User: Which surface of Rof, a transcriptional antiterminator from Gammaproteobacteria, does this 67-residue minibinder cover?

Target: MSSDYTPIACALHDEYEIAVMHLQPLHLCWKEVDGSRGEADVLPVDIEVKNGEEFLVVKLKQADAVKHIRLDRIVSHK

Starting binder: QPIEALAERVARTMSDEMKAVYREFLYLQENPPSLSGEERARYERKFAGFRKRILRRHERLERLAQQ

Model: It covers a helix bearing the target's acidic D14 and E17 and nonpolar I18 and M21, strands carrying D46 and E54, and a loop around P7 and I8. The binder meets these mainly with its second and third helices and its loop residue S15. All structures here are predicted, and every judgment about binding is computed from them rather than measured.

User: With the starting design as the baseline, what happens with E17Y, M18F and R56I together?

Model: Predicted affinity decreases sharply. In the baseline, binder E17 and M18 lie against the target helix, while R56 forms a salt bridge with target D46. The mutant adds aromatic bulk and removes that positive charge, but it cannot be placed reliably on the target, and no single change can be blamed.

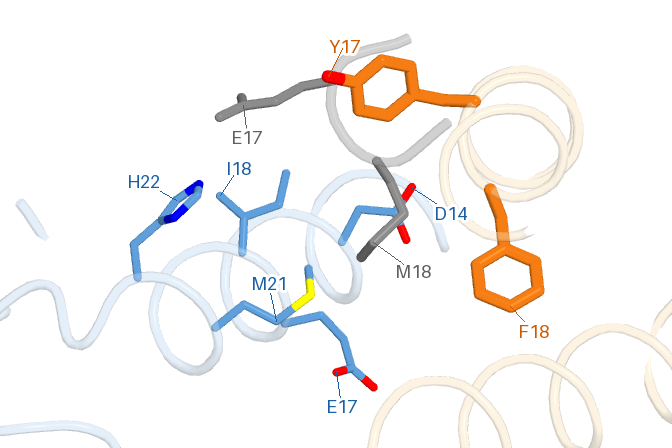
Binder changes E17Y and M18F are laid onto the earlier pose near target D14, E17, I18, M21 and H22, with old side chains gray, new ones orange and target residues blue. Here and below, any dashes link polar atoms that lie close in one sampled model; the text follows the consensus of the predictions, so the two can differ.

User: What about M18I alone?

Model: This change is expected to enhance affinity, and it enters the baseline. In helix 2, methionine touches target D14, E17, I18 and M21; isoleucine keeps only D14 and I18, while binder E17 gains a hydrogen bond to target H22. The shorter, branched side chain may fit more comfortably despite reaching less of the surface.

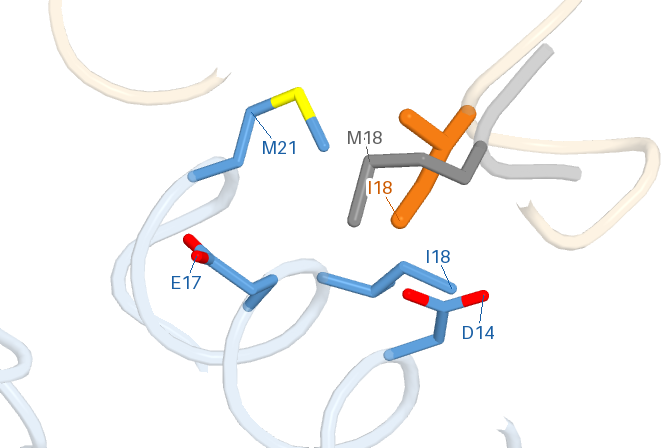
Binder M18I is shown beside target D14, E17, I18 and M21.

User: How does T13S fare?

Model: The mutant is inferior by the score. This helix 1 threonine only grazes target D14, and serine grazes C10 and D14. Binder R53 also stops resting against target E17, but these contacts offer no clear explanation.

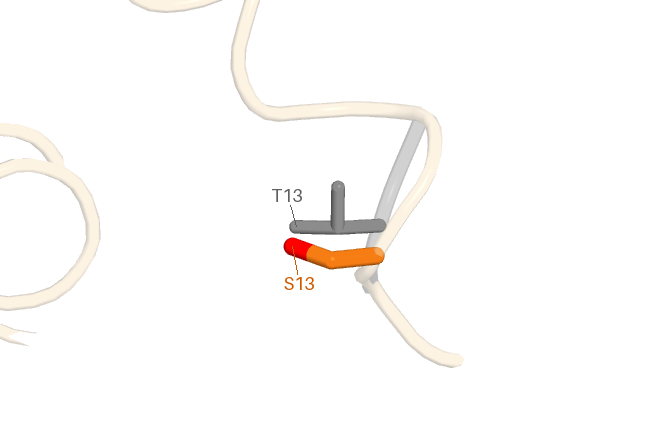
Binder T13S is shown with no target residue close enough to draw.

User: And E17W in the binder?

Model: The modelled interaction gets weaker. The glutamate touches target I18 and hydrogen-bonds to H22, whereas the tryptophan mutant has no dependable bound arrangement. A large ring may be hard to accommodate here.

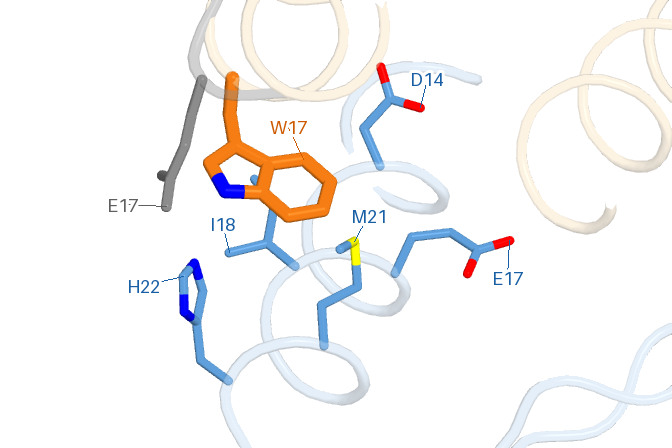
Binder E17W appears with target D14, E17, I18, M21 and H22.

User: What do R56M, L61A and L64R do together?

Model: These helix 3 changes are expected to reduce affinity. Binder M56 touches target I47 and E48 but lacks arginine's salt bridges to E17 and D46 and its hydrogen bond to the I47 backbone. Binder A61 gives up a faint contact with target C10, while R64 trades target P7 for C10 and a hydrogen bond to the I8 backbone. Lost charge pairing is a plausible cost, though the effects are not separated.

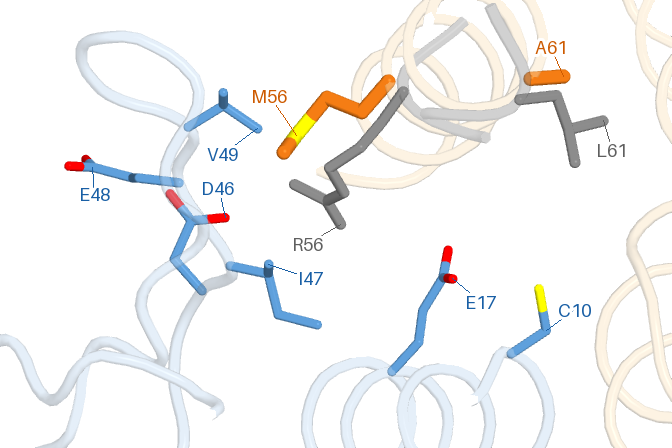
Binder R56M and L61A are shown with target C10, E17, D46, I47, E48 and V49.

User: What does R53F do?

Model: Predicted affinity increases greatly, so R53F joins M18I in the baseline. In helix 3, arginine lies against target E17 and M21 and forms a salt bridge with that glutamate. Phenylalanine keeps both neighbours without the charge pair, and binder S15 gains a hydrogen bond to target D14. Some contacts elsewhere disappear, including the hydrogen bonds to target H22 and I47. A nonpolar ring probably covers the methionine and the glutamate's carbon chain well enough to outweigh those losses.

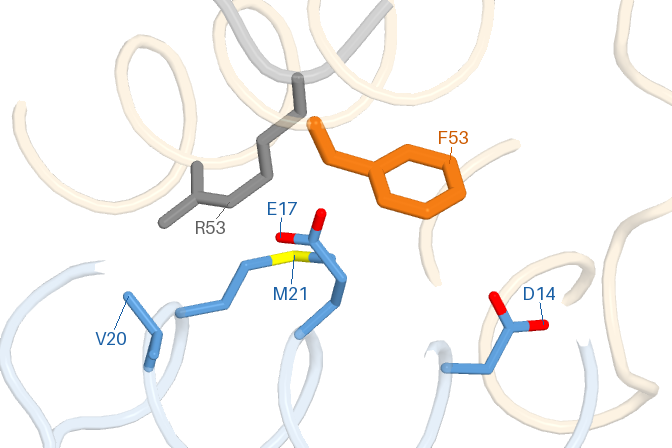
Binder R53F is shown among target D14, E17, V20 and M21.

User: How about R56Y?

Model: By the score, this mutant is inferior to the new baseline. Arginine pairs with target E17 and D46 and touches I47. Tyrosine instead meets target H13, V49 and E54, hydrogen-bonding to the last. Those contacts apparently cannot replace a positive charge between acidic side chains.

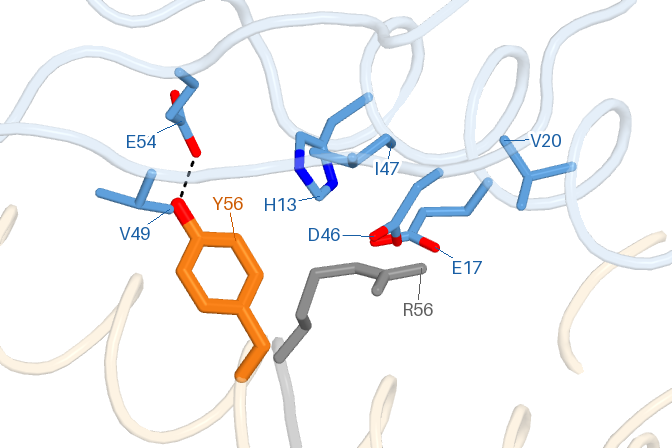
Binder R56Y appears with target H13, E17, D46, I47, V49 and E54.

User: What follows from S15D?

Model: The modelled interaction gets much weaker. The binder's loop serine sits against target D14, hydrogen-bonding through both backbone and side chain. Aspartate keeps no lasting target contact, probably because it brings a negative charge up to another carboxylate.

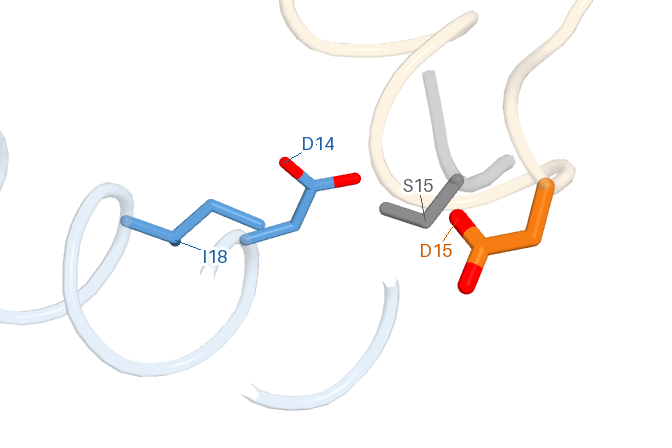
Binder S15D is shown near target D14 and I18.

User: And the combination of F53H, R63L and L64M?

Model: It is expected to reduce affinity severely. In the baseline, binder F53 covers target E17 and M21, R63 touches target V49 and pairs with E54, and L64 rests on target P7. The mutant's placement is too uncertain to assign new contacts, and the cost could come from any of the changes.

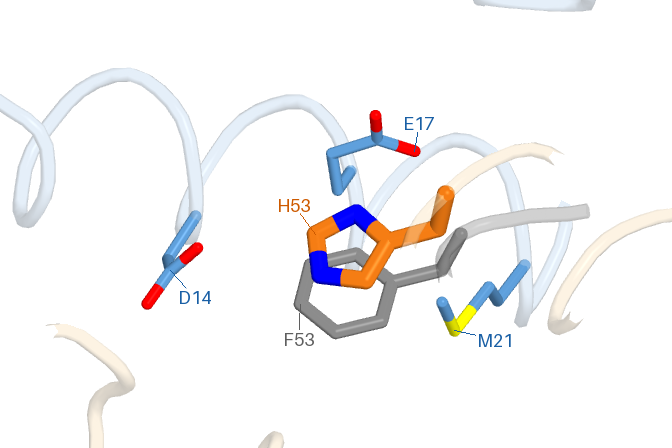
Binder F53H is shown with target D14, E17 and M21.

User: What is the effect of F50Y?

Model: Predicted affinity decreases steeply. Either ring in helix 3 touches target M21, although in the mutant binder R56 no longer leans on target I47. The added hydroxyl may be poorly tolerated in nonpolar surroundings, but the contacts alone do not explain so large an effect.

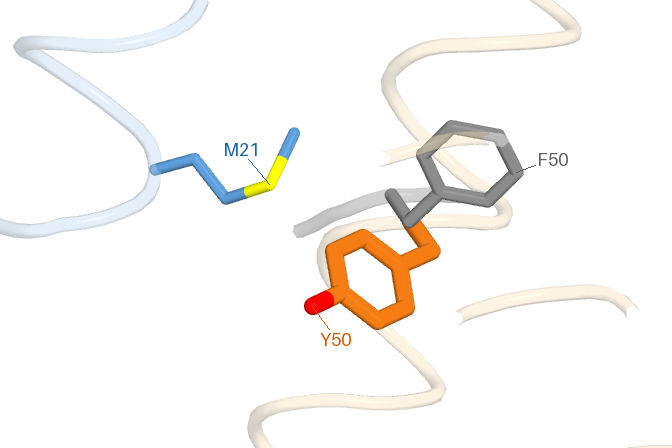
Binder F50Y appears beside target M21.

User: How does R60F compare?

Model: It is far inferior by the score. This helix 3 arginine hydrogen-bonds to the target's I8 backbone, lies against H13 and E54, and forms a salt bridge with E54. Phenylalanine reaches only target P7, which binder L64 stops touching. The site seems to need a positively charged hydrogen-bond donor.

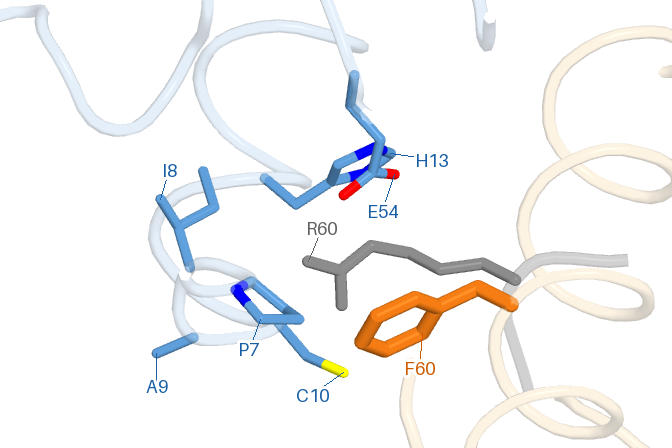
Binder R60F is shown with target P7, I8, C10, H13 and E54.

User: What about L61V?

Model: The modelled interaction gets weaker. Leucine just brushes target C10, and valine makes no consistent contact, though binder R57 gains a hydrogen bond to target H13. The contacts say little about why; valine's lower preference for helices may matter.

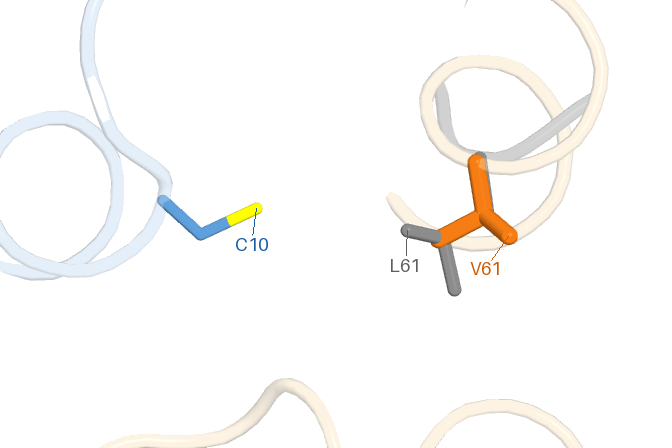
Binder L61V is shown near target C10.

User: What happens with E30R, G49A and R60K together?

Model: The mutant is superior by the score, and all three changes pass into the baseline. Binder position 30, in helix 2, has no regular target contact before or after. In helix 3, A49 settles against target M21, which glycine hardly reaches. Binder K60 preserves the bonds to target I8 and E54 while touching C10 in place of H13. Binder I18 and V21 also meet target M21, and R45 hydrogen-bonds to the target's V20 backbone. Fuller enclosure of that methionine may help, but this mutant cannot apportion the credit.

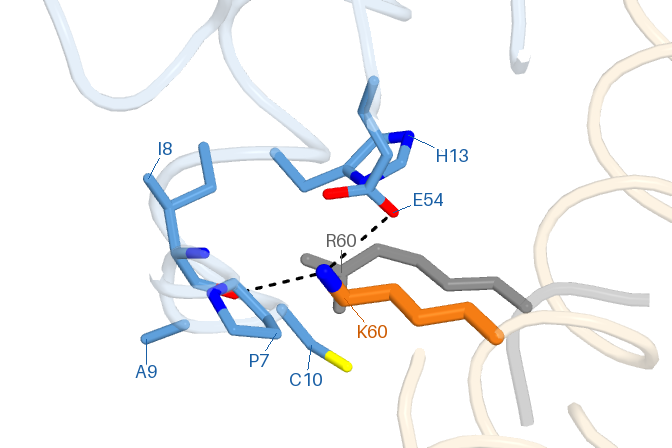
Binder R60K appears with target P7, I8, C10, H13 and E54.

User: What does F53H do by itself on this baseline?

Model: Predicted affinity decreases by a wide margin. Histidine retains phenylalanine's contacts with target E17 and M21 and adds a hydrogen bond to D14. However, binder S15 loses a hydrogen bond to that same aspartate, and K60 loses its close fit against target C10 and E54. A smaller, polar ring appears to suit this patch poorly.

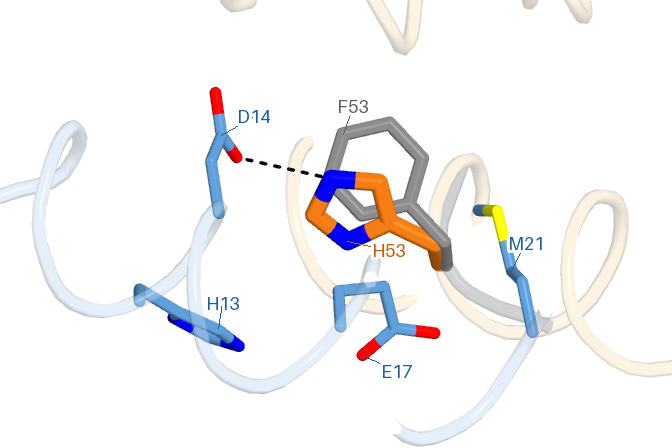
Binder F53H is shown among target H13, D14, E17 and M21.

User: And P2S?

Model: Predicted affinity is essentially unchanged, and the baseline keeps proline. Neither residue engages the target from the start of helix 1, which fits the lack of an effect.

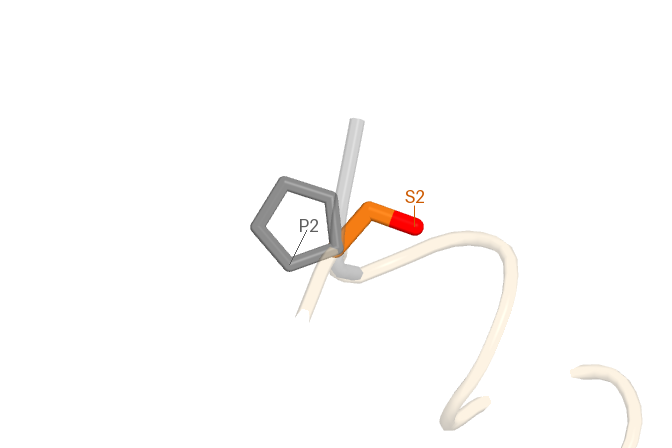
Binder P2S is shown without target residues, as none lies near enough.

User: How does F53M fare?

Model: The modelled interaction gets far weaker. Methionine still touches target E17 and M21, but binder I18 loses target M21, R45 loses its hydrogen bond to target V20, and R56 loses its salt bridge to target D46. Being nonpolar is apparently insufficient: the flat, rigid phenyl ring may also hold the surrounding contacts in register.

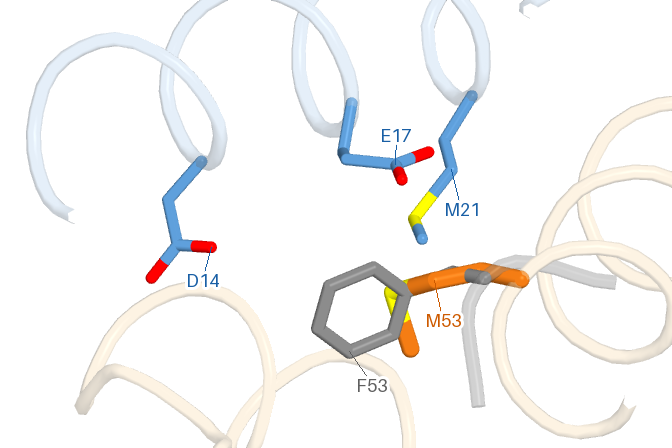
Binder F53M appears beside target D14, E17 and M21.

User: What about K60R?

Model: Restoring arginine is expected to reduce affinity, so lysine stays. Both bond to the target's I8 backbone and E54, but arginine touches H13 instead of C10. Binder R56 also loses target V49, R57 loses its hydrogen bond to the target's C10 backbone, and R63 loses target G52. This reversal isolates a benefit from lysine, perhaps because its smaller charged tip lets its neighbours settle. The contributions of E30R and G49A remain unresolved.

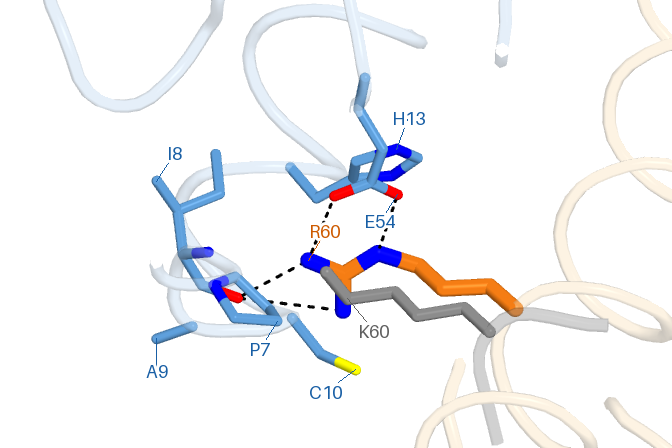
Binder K60R is shown with target P7, I8, C10, H13 and E54.

User: Which design is best overall?

Model: The baseline carrying M18I, E30R, G49A, R53F and R60K is best. It is far superior to the start by the score, and its interface is predicted with confidence.

Its sequence is: QPIEALAERVARTMSDEIKAVYREFLYLQRNPPSLSGEERARYERKFAAFRKFILRRHEKLERLAQQ

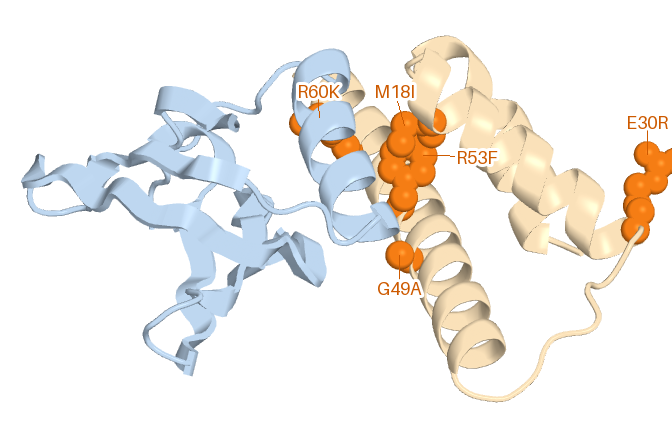
The whole final complex shows the target in pale blue and the binder in pale orange, with side chains that differ from the start as orange spheres.

User: What does this target want from a binder?

Model: The predictions favor a closely fitted nonpolar cluster around target M21. Binder F53 is the clearest case, outperforming arginine, histidine and methionine. Alongside it, they favor phenylalanine over tyrosine at 50 and isoleucine over methionine at 18, with binder V21 and A49 completing the cluster.

Around that patch, they favor positive side chains facing the target's acids: binder R56 with target E17 and D46, and binder K60 with target E54 and the I8 backbone. Binder K52, R57 and R63 add salt bridges, though none is changed on its own. At binder position 15, a small, neutral hydrogen-bonding serine suits target D14.

On the binder, the predictions argue against an acid at 15, a bulky ring at 17 and uncharged replacements at 56 or 60. They also favor keeping T13 and L61, where even conservative changes lower predicted affinity despite minimal contact with the target.